The binder, a nanobody, covers a surface of elongation factor 1-beta from TACK group archaea that is made of several strands and their connecting loops. Nonpolar side chains there lie alongside polar and charged ones, many of them acidic.

Target sequence: MGKVLVLVRLLPEDVETTPETLLERVKEKLPEIYEVLRHQAEPIAFGLQALRMIIAMPEEYIGGTNELEEILSQVQGVSQVDVLNVSRAL

Starting nanobody: QVQLQQSGGGLVQAGGSLRLSCAASGRTSSIYTMGWFRQAPGKEREFVGGIFSATGRTTYADSVRGRFTISRDDAKATVYLQMNSLKPEDTAVYYCATLVRVTPGGLNYVELIWGQGTQVTVSS

Backbone model:
């Protein structure tokens, strides 16, 4: 039973929204089929920091990354969701 | 593809005021943030202040807080820097800058775009 690893980057609305705040809100909103395996703050400019995450989901899940992107886009304080890579895990 | 055109600047006495303008053209809907940096001779470029498109919130470096104000005119895709109570230490080349969304090859990222720069000189 395989998993898909999705590398995503969340851009905040402004400097008041920190990566730590975004991560907390993501974990509160993500269904259990999604698991945040790793996360890292990524400095950008203007004092902004993006949140990078590796999120695992089941390979056979019908919703795919489209559902994940929609959920993440609705997290409070997220301005943009970037899917940077999608790969299979054994 | 966003281009920035700066205007304003020049020579002013300490205690005076200037207003800088930065007009964006091209795919202005891709603008994420706009703001200002400055570079004094022999120093690294430093952040002055910015405005975030999603919230309209402004932020400022401590050295200019209370003296400089950023505003925008969405219809003209233009951001202004009102500089009051100017000091000789504010002398620098001022650069408008914007973070824009770009999508080369289907991958999204942000790009930092710079204006051409304008000299502000504050005399004693």
């Amino acid at each position: 039973m395989g998993k898909v690893l999705v590398l995503v980057r969340l851009l905040p609305e402004d400097v008041e929204t920190t990566p730590e705040t975004l991560l907390e809100r993501v974990k509160e909103k993500l269904p259990e089929i999604y698991e945040v395996l790793r996360h890292q703050a990524e400095p950008i400019a203007f004092g902004l920091q993006a949140l990078r995450m590796i999120i695992a989901m089941p390979e056979e899940y019908i919703g795919g990354t489209n559902e994940l992107e929609e959920i993440l886009s609705q997290v409070q304080g997220v301005s943009q969701v970037d899917v940077l890579n999608v790969s299979r895990a054994l | 593809q966003v281009q920035l055109q700066q205007s304003g600047g020049g020579l002013v006495q300490a205690g005076g005021s200037l207003r800088l303008s930065c007009a964006a053209s091209g795919r202005t809907s891709s603008i994420y943030t706009m703001g200002w940096f400055r570079q004094a001779p022999g120093k690294e470029r430093e952040f002055v202040g910015g405005i975030f498109s999603a919230t309209g919130r402004t932020t400022y470096a401590d050295s200019v807080r209370g003296r400089f104000t950023i505003s925008r005119d969405d219809a003209k895709a233009t951001v202004y820097l009102q500089m009051n109570s100017l000091k000789p230490e504010d002398t620098a080349v001022y650069y408008c800058a914007t973070l824009v969304r770009v999508t080369p090859g289907g991958l999204n990222y942000v790009e930092l775009i710079w204006g051409q720069g304008t000299q502000v000189t504050v005399s004693s």

All structures and binding outcomes described here are computed by a model, not measured at the bench. Residues are numbered sequentially along each chain, without an antibody numbering scheme. Each design is made from, and compared with, the template: the best design so far, initially the starting nanobody.

## Design 1: CDR1, CDR2 and CDR3

The mutations are Y32H+F52Q+T55S+R101V. Binder Tyr32 rests against target Leu11, Pro12 and Leu48, hydrogen bonding to the Pro12 backbone. Binder Phe52 covers target Asp14, Val15 and Leu48, while binder Thr55 hydrogen bonds to Asp14 and binder Arg101 meets Gln80.

The result is a much poorer predicted binder, with no reliable placement on the target. Shrinking two aromatic side chains may uncover the nonpolar patch at target Leu48.

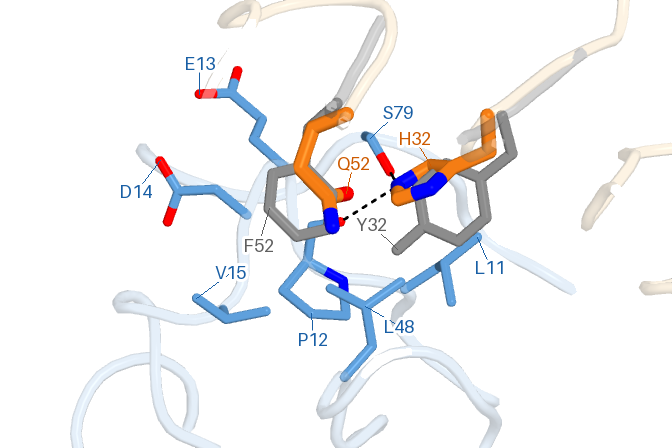
Y32H and F52Q near target Leu11, Val15 and Leu48, with old side chains gray, new ones orange and target residues blue. These views use one predicted model apiece and draw its polar contacts as dashes; the text counts only contacts that most of the models share.

## Design 2: Positions 32 and 52

Y32R+F52L replaces the same two rings, which flank target Leu48. The pair is predicted to impair binding severely, and the orientation becomes uncertain. Leucine is nonpolar but lacks a flat face, and arginine adds a flexible charge; either could be responsible.

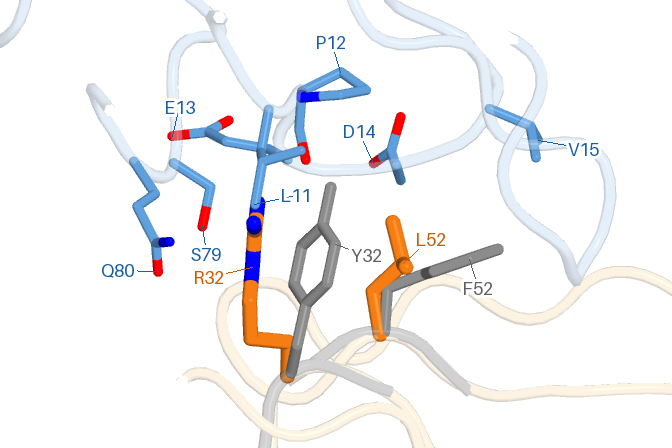
F52L and Y32R, laid onto the template's pose, near target Leu11, Asp14 and Val15.

## Design 3: Positions 32 and 101

Y32I+R101N alters the binder's contacts with target Leu11, Pro12 and Leu48 and with Gln80. This is a poorer predicted binder, without a dependable pose. Isoleucine has no hydroxyl for hydrogen bonding, and asparagine may be too short to reach target Gln80.

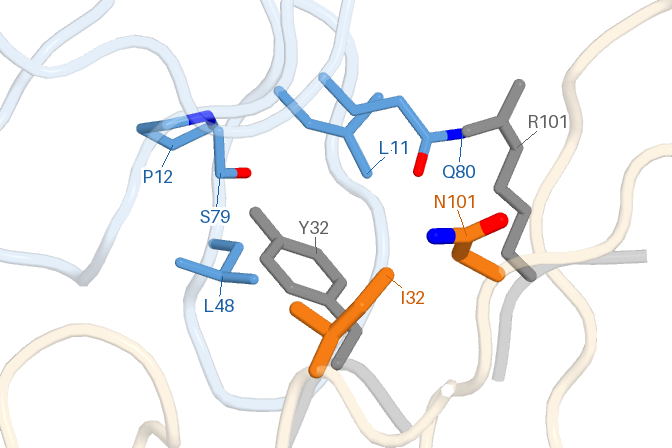
Y32I and R101N beside target Leu11, Pro12 and Gln80.

## Design 4: Two CDR3 leucines

In L99F+L107F, binder Leu99 starts against target Ile44, Ala45 and Phe46, while Leu107 only grazes target Val83 and Leu84. The mutations are predicted to impair binding greatly, and no clear pose emerges. A rigid ring may be too bulky for the space at binder position 99.

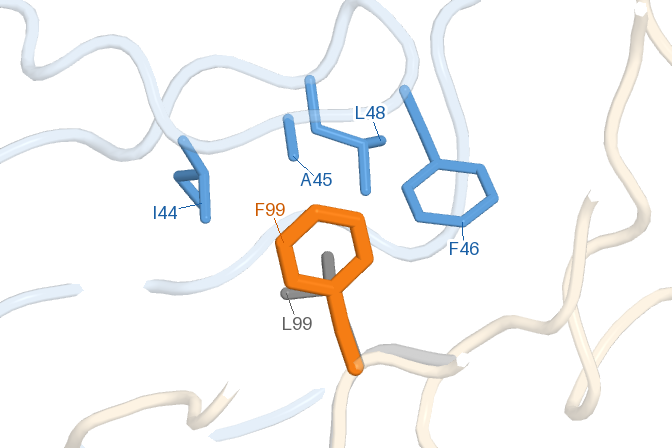
L99F, overlaid on the template's pose, by target Ile44, Ala45 and Phe46.

## Design 5: CDR2 and CDR3

G50Y+R101D+Y109H+L112T changes binder Leu112 and, more distantly, Gly50 at target Phe46. It also changes binder Arg101 at target Gln80 and binder Tyr109, which brushes target Arg9 and Asp82.

A far poorer predicted binder results, and the model cannot place it reliably. Crowding near target Phe46 and repulsion between the new aspartate and target Asp82 are both plausible.

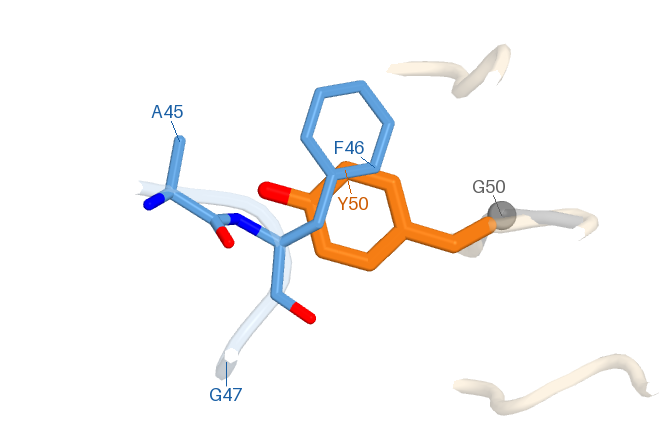
G50Y, superimposed on the template's pose, next to target Ala45, Phe46 and Gly47.

## Design 6: Positions 52 and 112

F52D+L112M replaces the binder's ring over target Asp14, Val15 and Leu48 and its leucine against Phe46. This is predicted to impair binding sharply, leaving the pose unresolved. Aspartate probably suits neither the nonpolar neighbours nor the like charge of target Asp14.

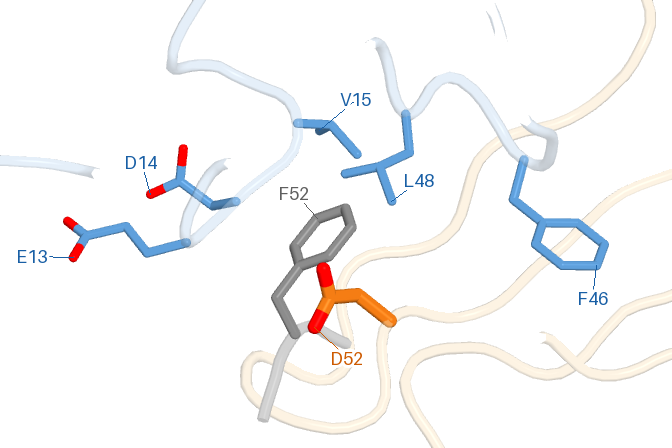
F52D near target Asp14, Val15 and Leu48.

## Design 7: Positions 33, 52, 54 and 101

The mutations are T33V+F52Y+A54R+R101H. Binder Thr33 lightly touches target Phe46 and Leu48, and binder Phe52 covers Asp14, Val15 and Leu48. Binder Ala54 and Arg101 meet target Glu13 and Gln80, respectively.

This is a better predicted binder and becomes the template. Binder Val33 settles against target Phe46, and binder Tyr52 keeps the ring's contacts while hydrogen bonding to the Phe46 backbone. Binder Arg54 lies along target Glu13, and binder His101 hydrogen bonds to Gln80. Unmutated binder Tyr109 gains contacts with target Arg9, Leu11 and Glu42, although binder Leu99 leaves Ile44. Added polar bonds on a preserved nonpolar core probably help, but no mutation can be credited alone.

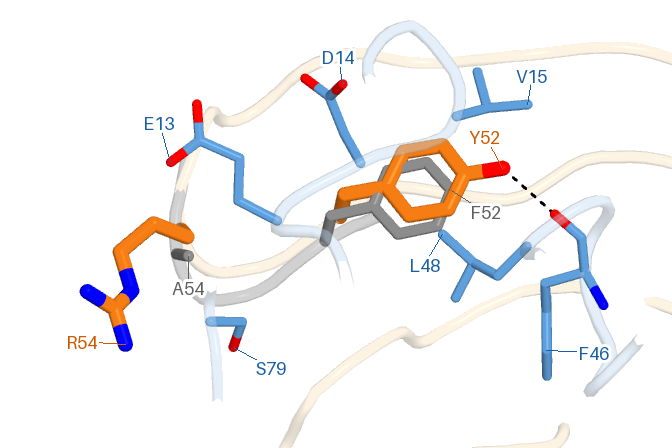
F52Y and A54R beside target Glu13, Val15, Phe46 and Leu48.

## Design 8: Three CDR3 positions

L99I+H101R+L107F alters binder Leu99, against target Ala45 and Phe46; binder His101, bonded to target Gln80; and binder Leu107, which has no steady partner. The combination is predicted to impair binding.

Binder Ile99 and Arg101 retain their partners, and Phe107 reaches target Val83, Leu84 and Asn85. However, binder Thr55 loses its packing with target Asp14, and binder Leu112 with Phe46. A new peripheral contact apparently does not repay those losses.

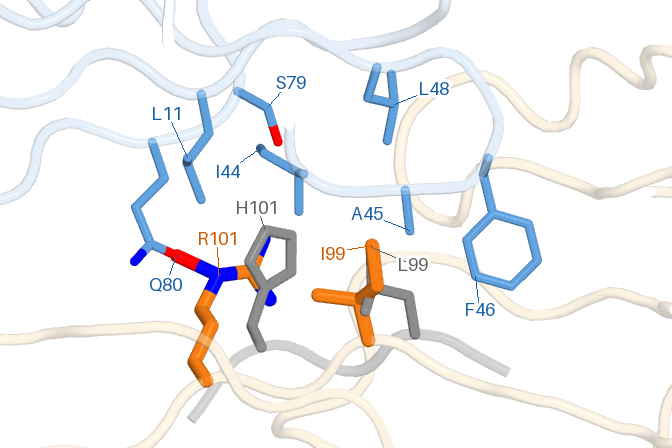
L99I and H101R near target Ala45, Phe46 and Gln80.

## Design 9: Positions 32, 54 and 98

In Y32E+R54K+T98Y, binder Tyr32 begins against target Leu11, Pro12 and Leu48, binder Arg54 against Glu13, and binder Thr98 just within reach of Phe46. These mutations are predicted to improve binding and are carried forward.

Binder Glu32 still touches target Leu11 and hydrogen bonds to Ser79 and Gln80. Binder Lys54 stays by target Glu13 and also bonds to Ser79, whereas binder Tyr98 has no lasting contact. Binder Ser30 bonds to target Gln80, binder His101 switches its bond to Asp82, and binder Leu99 regains Ile44. This polar network seems to outweigh the lost ring and binder Tyr109's departure from target Leu11 and Glu42.

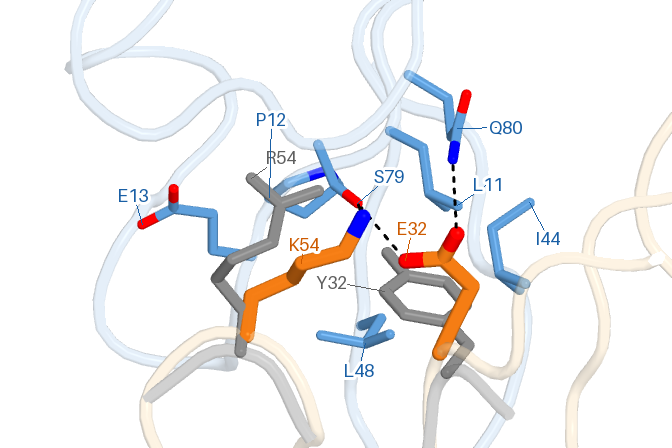
Y32E and R54K near target Leu11, Glu13, Ser79 and Gln80.

## Design 10: Positions 35 and 55

G35S+T55N changes binder Gly35, marginally touching target Phe46, and binder Thr55, which meets Glu13 and hydrogen bonds to Asp14. The design is a much poorer predicted binder, with no trustworthy pose. Serine may crowd target Phe46, or asparagine may miss threonine's bonding geometry.

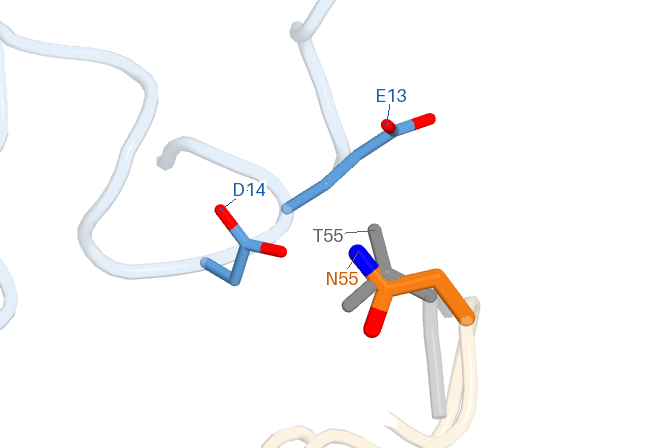
T55N, laid onto the template's pose, beside target Glu13 and Asp14.

## Design 11: Positions 97 and 109

A97M+Y109Q replaces binder Ala97, at the fringe of target Phe46, and binder Tyr109, now against target Asp82 and Leu84. The pair is predicted to impair binding heavily, and the placement is uncertain. Methionine may need too much room, while glutamine gives up an aromatic surface.

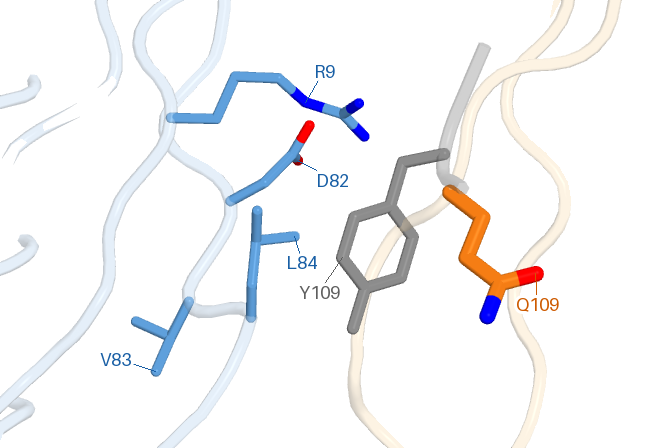
Y109Q near target Arg9, Asp82 and Leu84.

## Design 12: Positions 35 and 101

G35Y+H101S mutates binder Gly35, near target Phe46, and binder His101, which touches Gln80 and bonds to Asp82. This yields a far poorer predicted binder in a different pose. Binder Tyr35 meets target Ile44 and Leu48, and binder Ser101 only skims Arg9. Filling the space above the glycine may displace the nanobody.

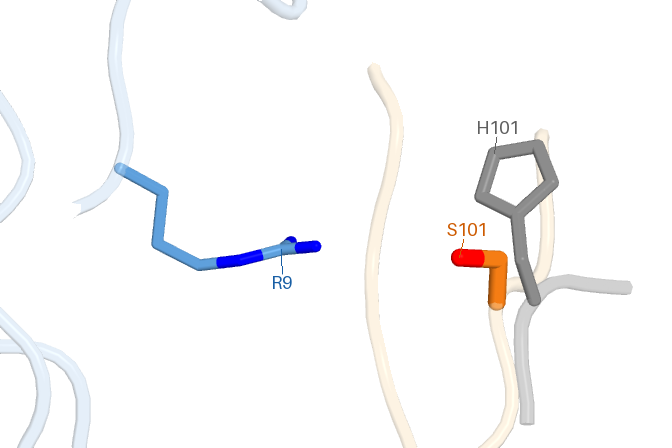
H101S near target Arg9, with the old binder laid onto the new pose.

## Design 13: CDR1 and CDR3

V33T+A97T+L99V+H101R changes three binder residues around target Phe46, of which Leu99 also touches Ile44, plus the histidine bonded to target Asp82. The set is predicted to impair binding greatly, and no convincing pose is found. The pocket for target Phe46 likely becomes looser and more polar.

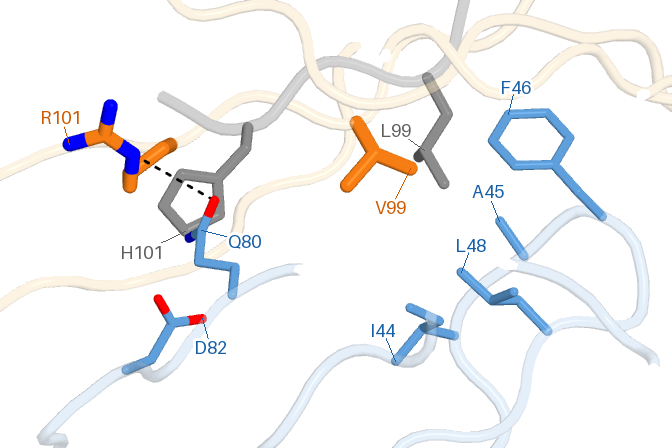
H101R and L99V near target Ile44, Phe46, Gln80 and Asp82.

## Design 14: Positions 52 and 101

Y52F+H101R restores two starting residues, replacing the binder side chains bonded to the target's Phe46 backbone and Asp82. It is a much poorer predicted binder.

Binder Phe52 keeps the packing but cannot make the hydrogen bond. Binder Arg101 bonds to target Gln80, while binder Ser30 and Glu32 lose their bonds to it. Arginine may be competing with its neighbours for that partner, though the missing hydroxyl could matter as much.

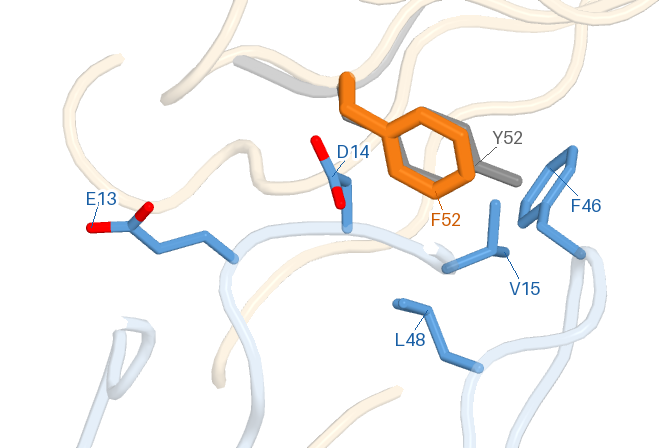
Y52F beside target Asp14, Val15, Phe46 and Leu48.

## Design 15: Positions 104 and 110

In P104R+V110P, binder Pro104 has no regular target contact, and binder Val110 lies against target Leu11 and Ile44. The pair gives a better predicted binder, which becomes the template.

Binder Pro110 rests against target Arg9 and Ile44, Arg104 still makes no steady contact, and Ser30 loses its bond to target Gln80. These contacts do not readily explain the gain. Proline may stiffen CDR3, or arginine may complement the target's negative charge from a distance.

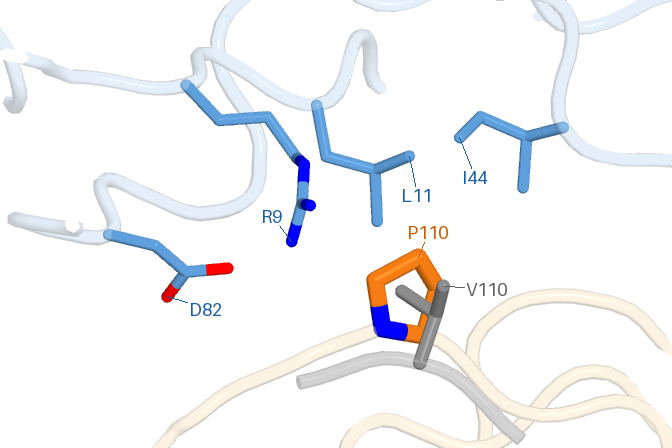
V110P near target Arg9, Leu11 and Ile44.

## Design 16: Position 32 and CDR3

E32I+H101P+L107T+P110V replaces binder Glu32, bonded to target Ser79 and Gln80, and binder His101, bonded to Asp82. It also changes binder Leu107, which lacks a steady partner, and Pro110, against target Arg9 and Ile44.

The mutations are predicted to impair binding severely. Binder Ile32, Pro101 and Thr107 make only glancing contacts, and Val110 returns to target Leu11. Losing the hydrogen bonds is the likeliest cause.

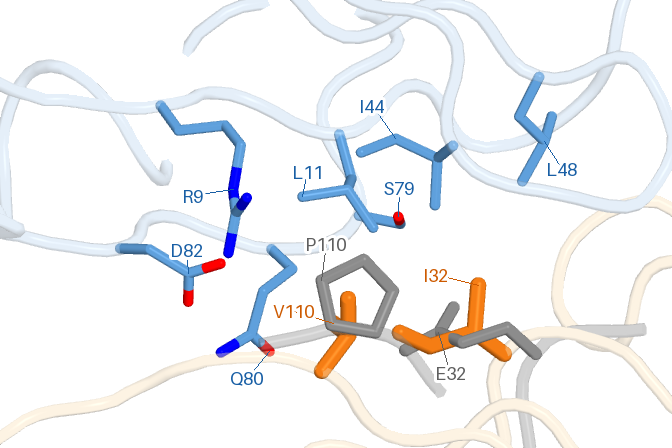
P110V and E32I near target Arg9, Leu11, Ser79 and Gln80.

## Design 17: Positions 52, 55 and 108

Y52N+T55H+N108W changes binder Tyr52 and Thr55, bonded to the target's Phe46 backbone and Asp14, and binder Asn108, loosely adjoining target Arg9, Asp82 and Leu84. This is a far poorer predicted binder, lacking a settled pose. Asparagine probably cannot replace the ring at 52, and the two larger side chains may clash.

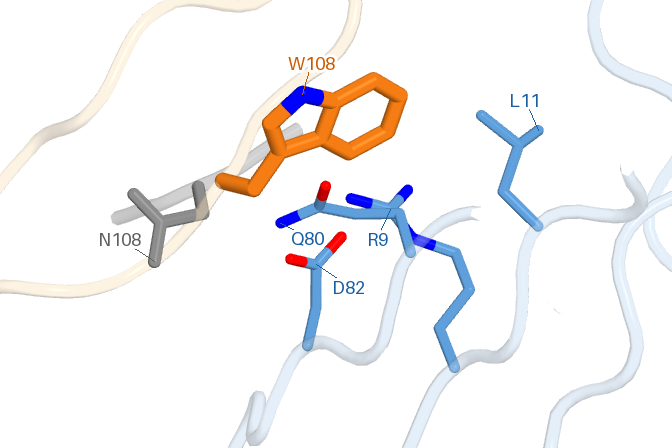
N108W near target Arg9, Leu11 and Asp82.

## What the target wants

Design 15 is the best overall, a far better predicted binder than the start, with a confidently modelled interface. It carries Y32E+T33V+F52Y+A54K+T98Y+R101H+P104R+V110P.

Its sequence: QVQLQQSGGGLVQAGGSLRLSCAASGRTSSIEVMGWFRQAPGKEREFVGGIYSKTGRTTYADSVRGRFTISRDDAKATVYLQMNSLKPEDTAVYYCAYLVHVTRGGLNYPELIWGQGTQVTVSS

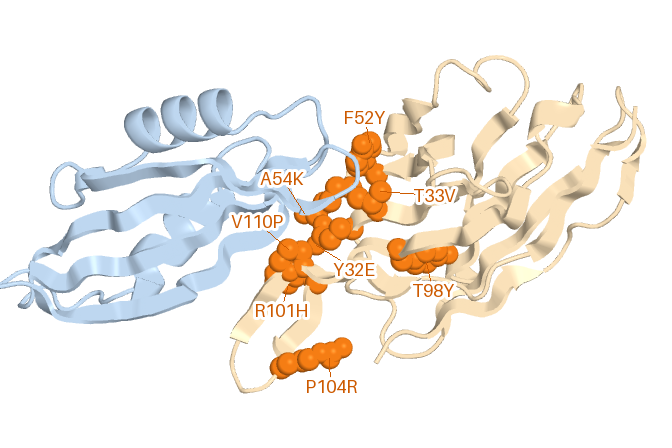
The final complex, with the target pale blue, the binder pale orange and side chains that differ from the start as orange spheres.

Because mutations always came in groups, preferences at single positions are inferences. The predictions favor a nonpolar pocket around target Phe46, built from binder Val33, Leu99 and Leu112 and framework Phe37 and Phe47. They favor tyrosine at binder position 52, covering target Val15 and Leu48 while bonding to the Phe46 backbone, and Pro110 against target Arg9 and Ile44.

Around this core, they favor well-matched polar partners. Binder Lys54, Thr55 and Arg57 face the acidic loop of target Glu13, Asp14 and Glu16, with Arg57 forming a salt bridge to Asp14. Binder Glu32 bonds to target Ser79 and Gln80, and binder His101 to Asp82.

The predictions argue against enlarging the small binder residues 35, 50 and 97 near target Phe46, removing the ring at 52, placing isoleucine at 32, or replacing Leu99 or His101.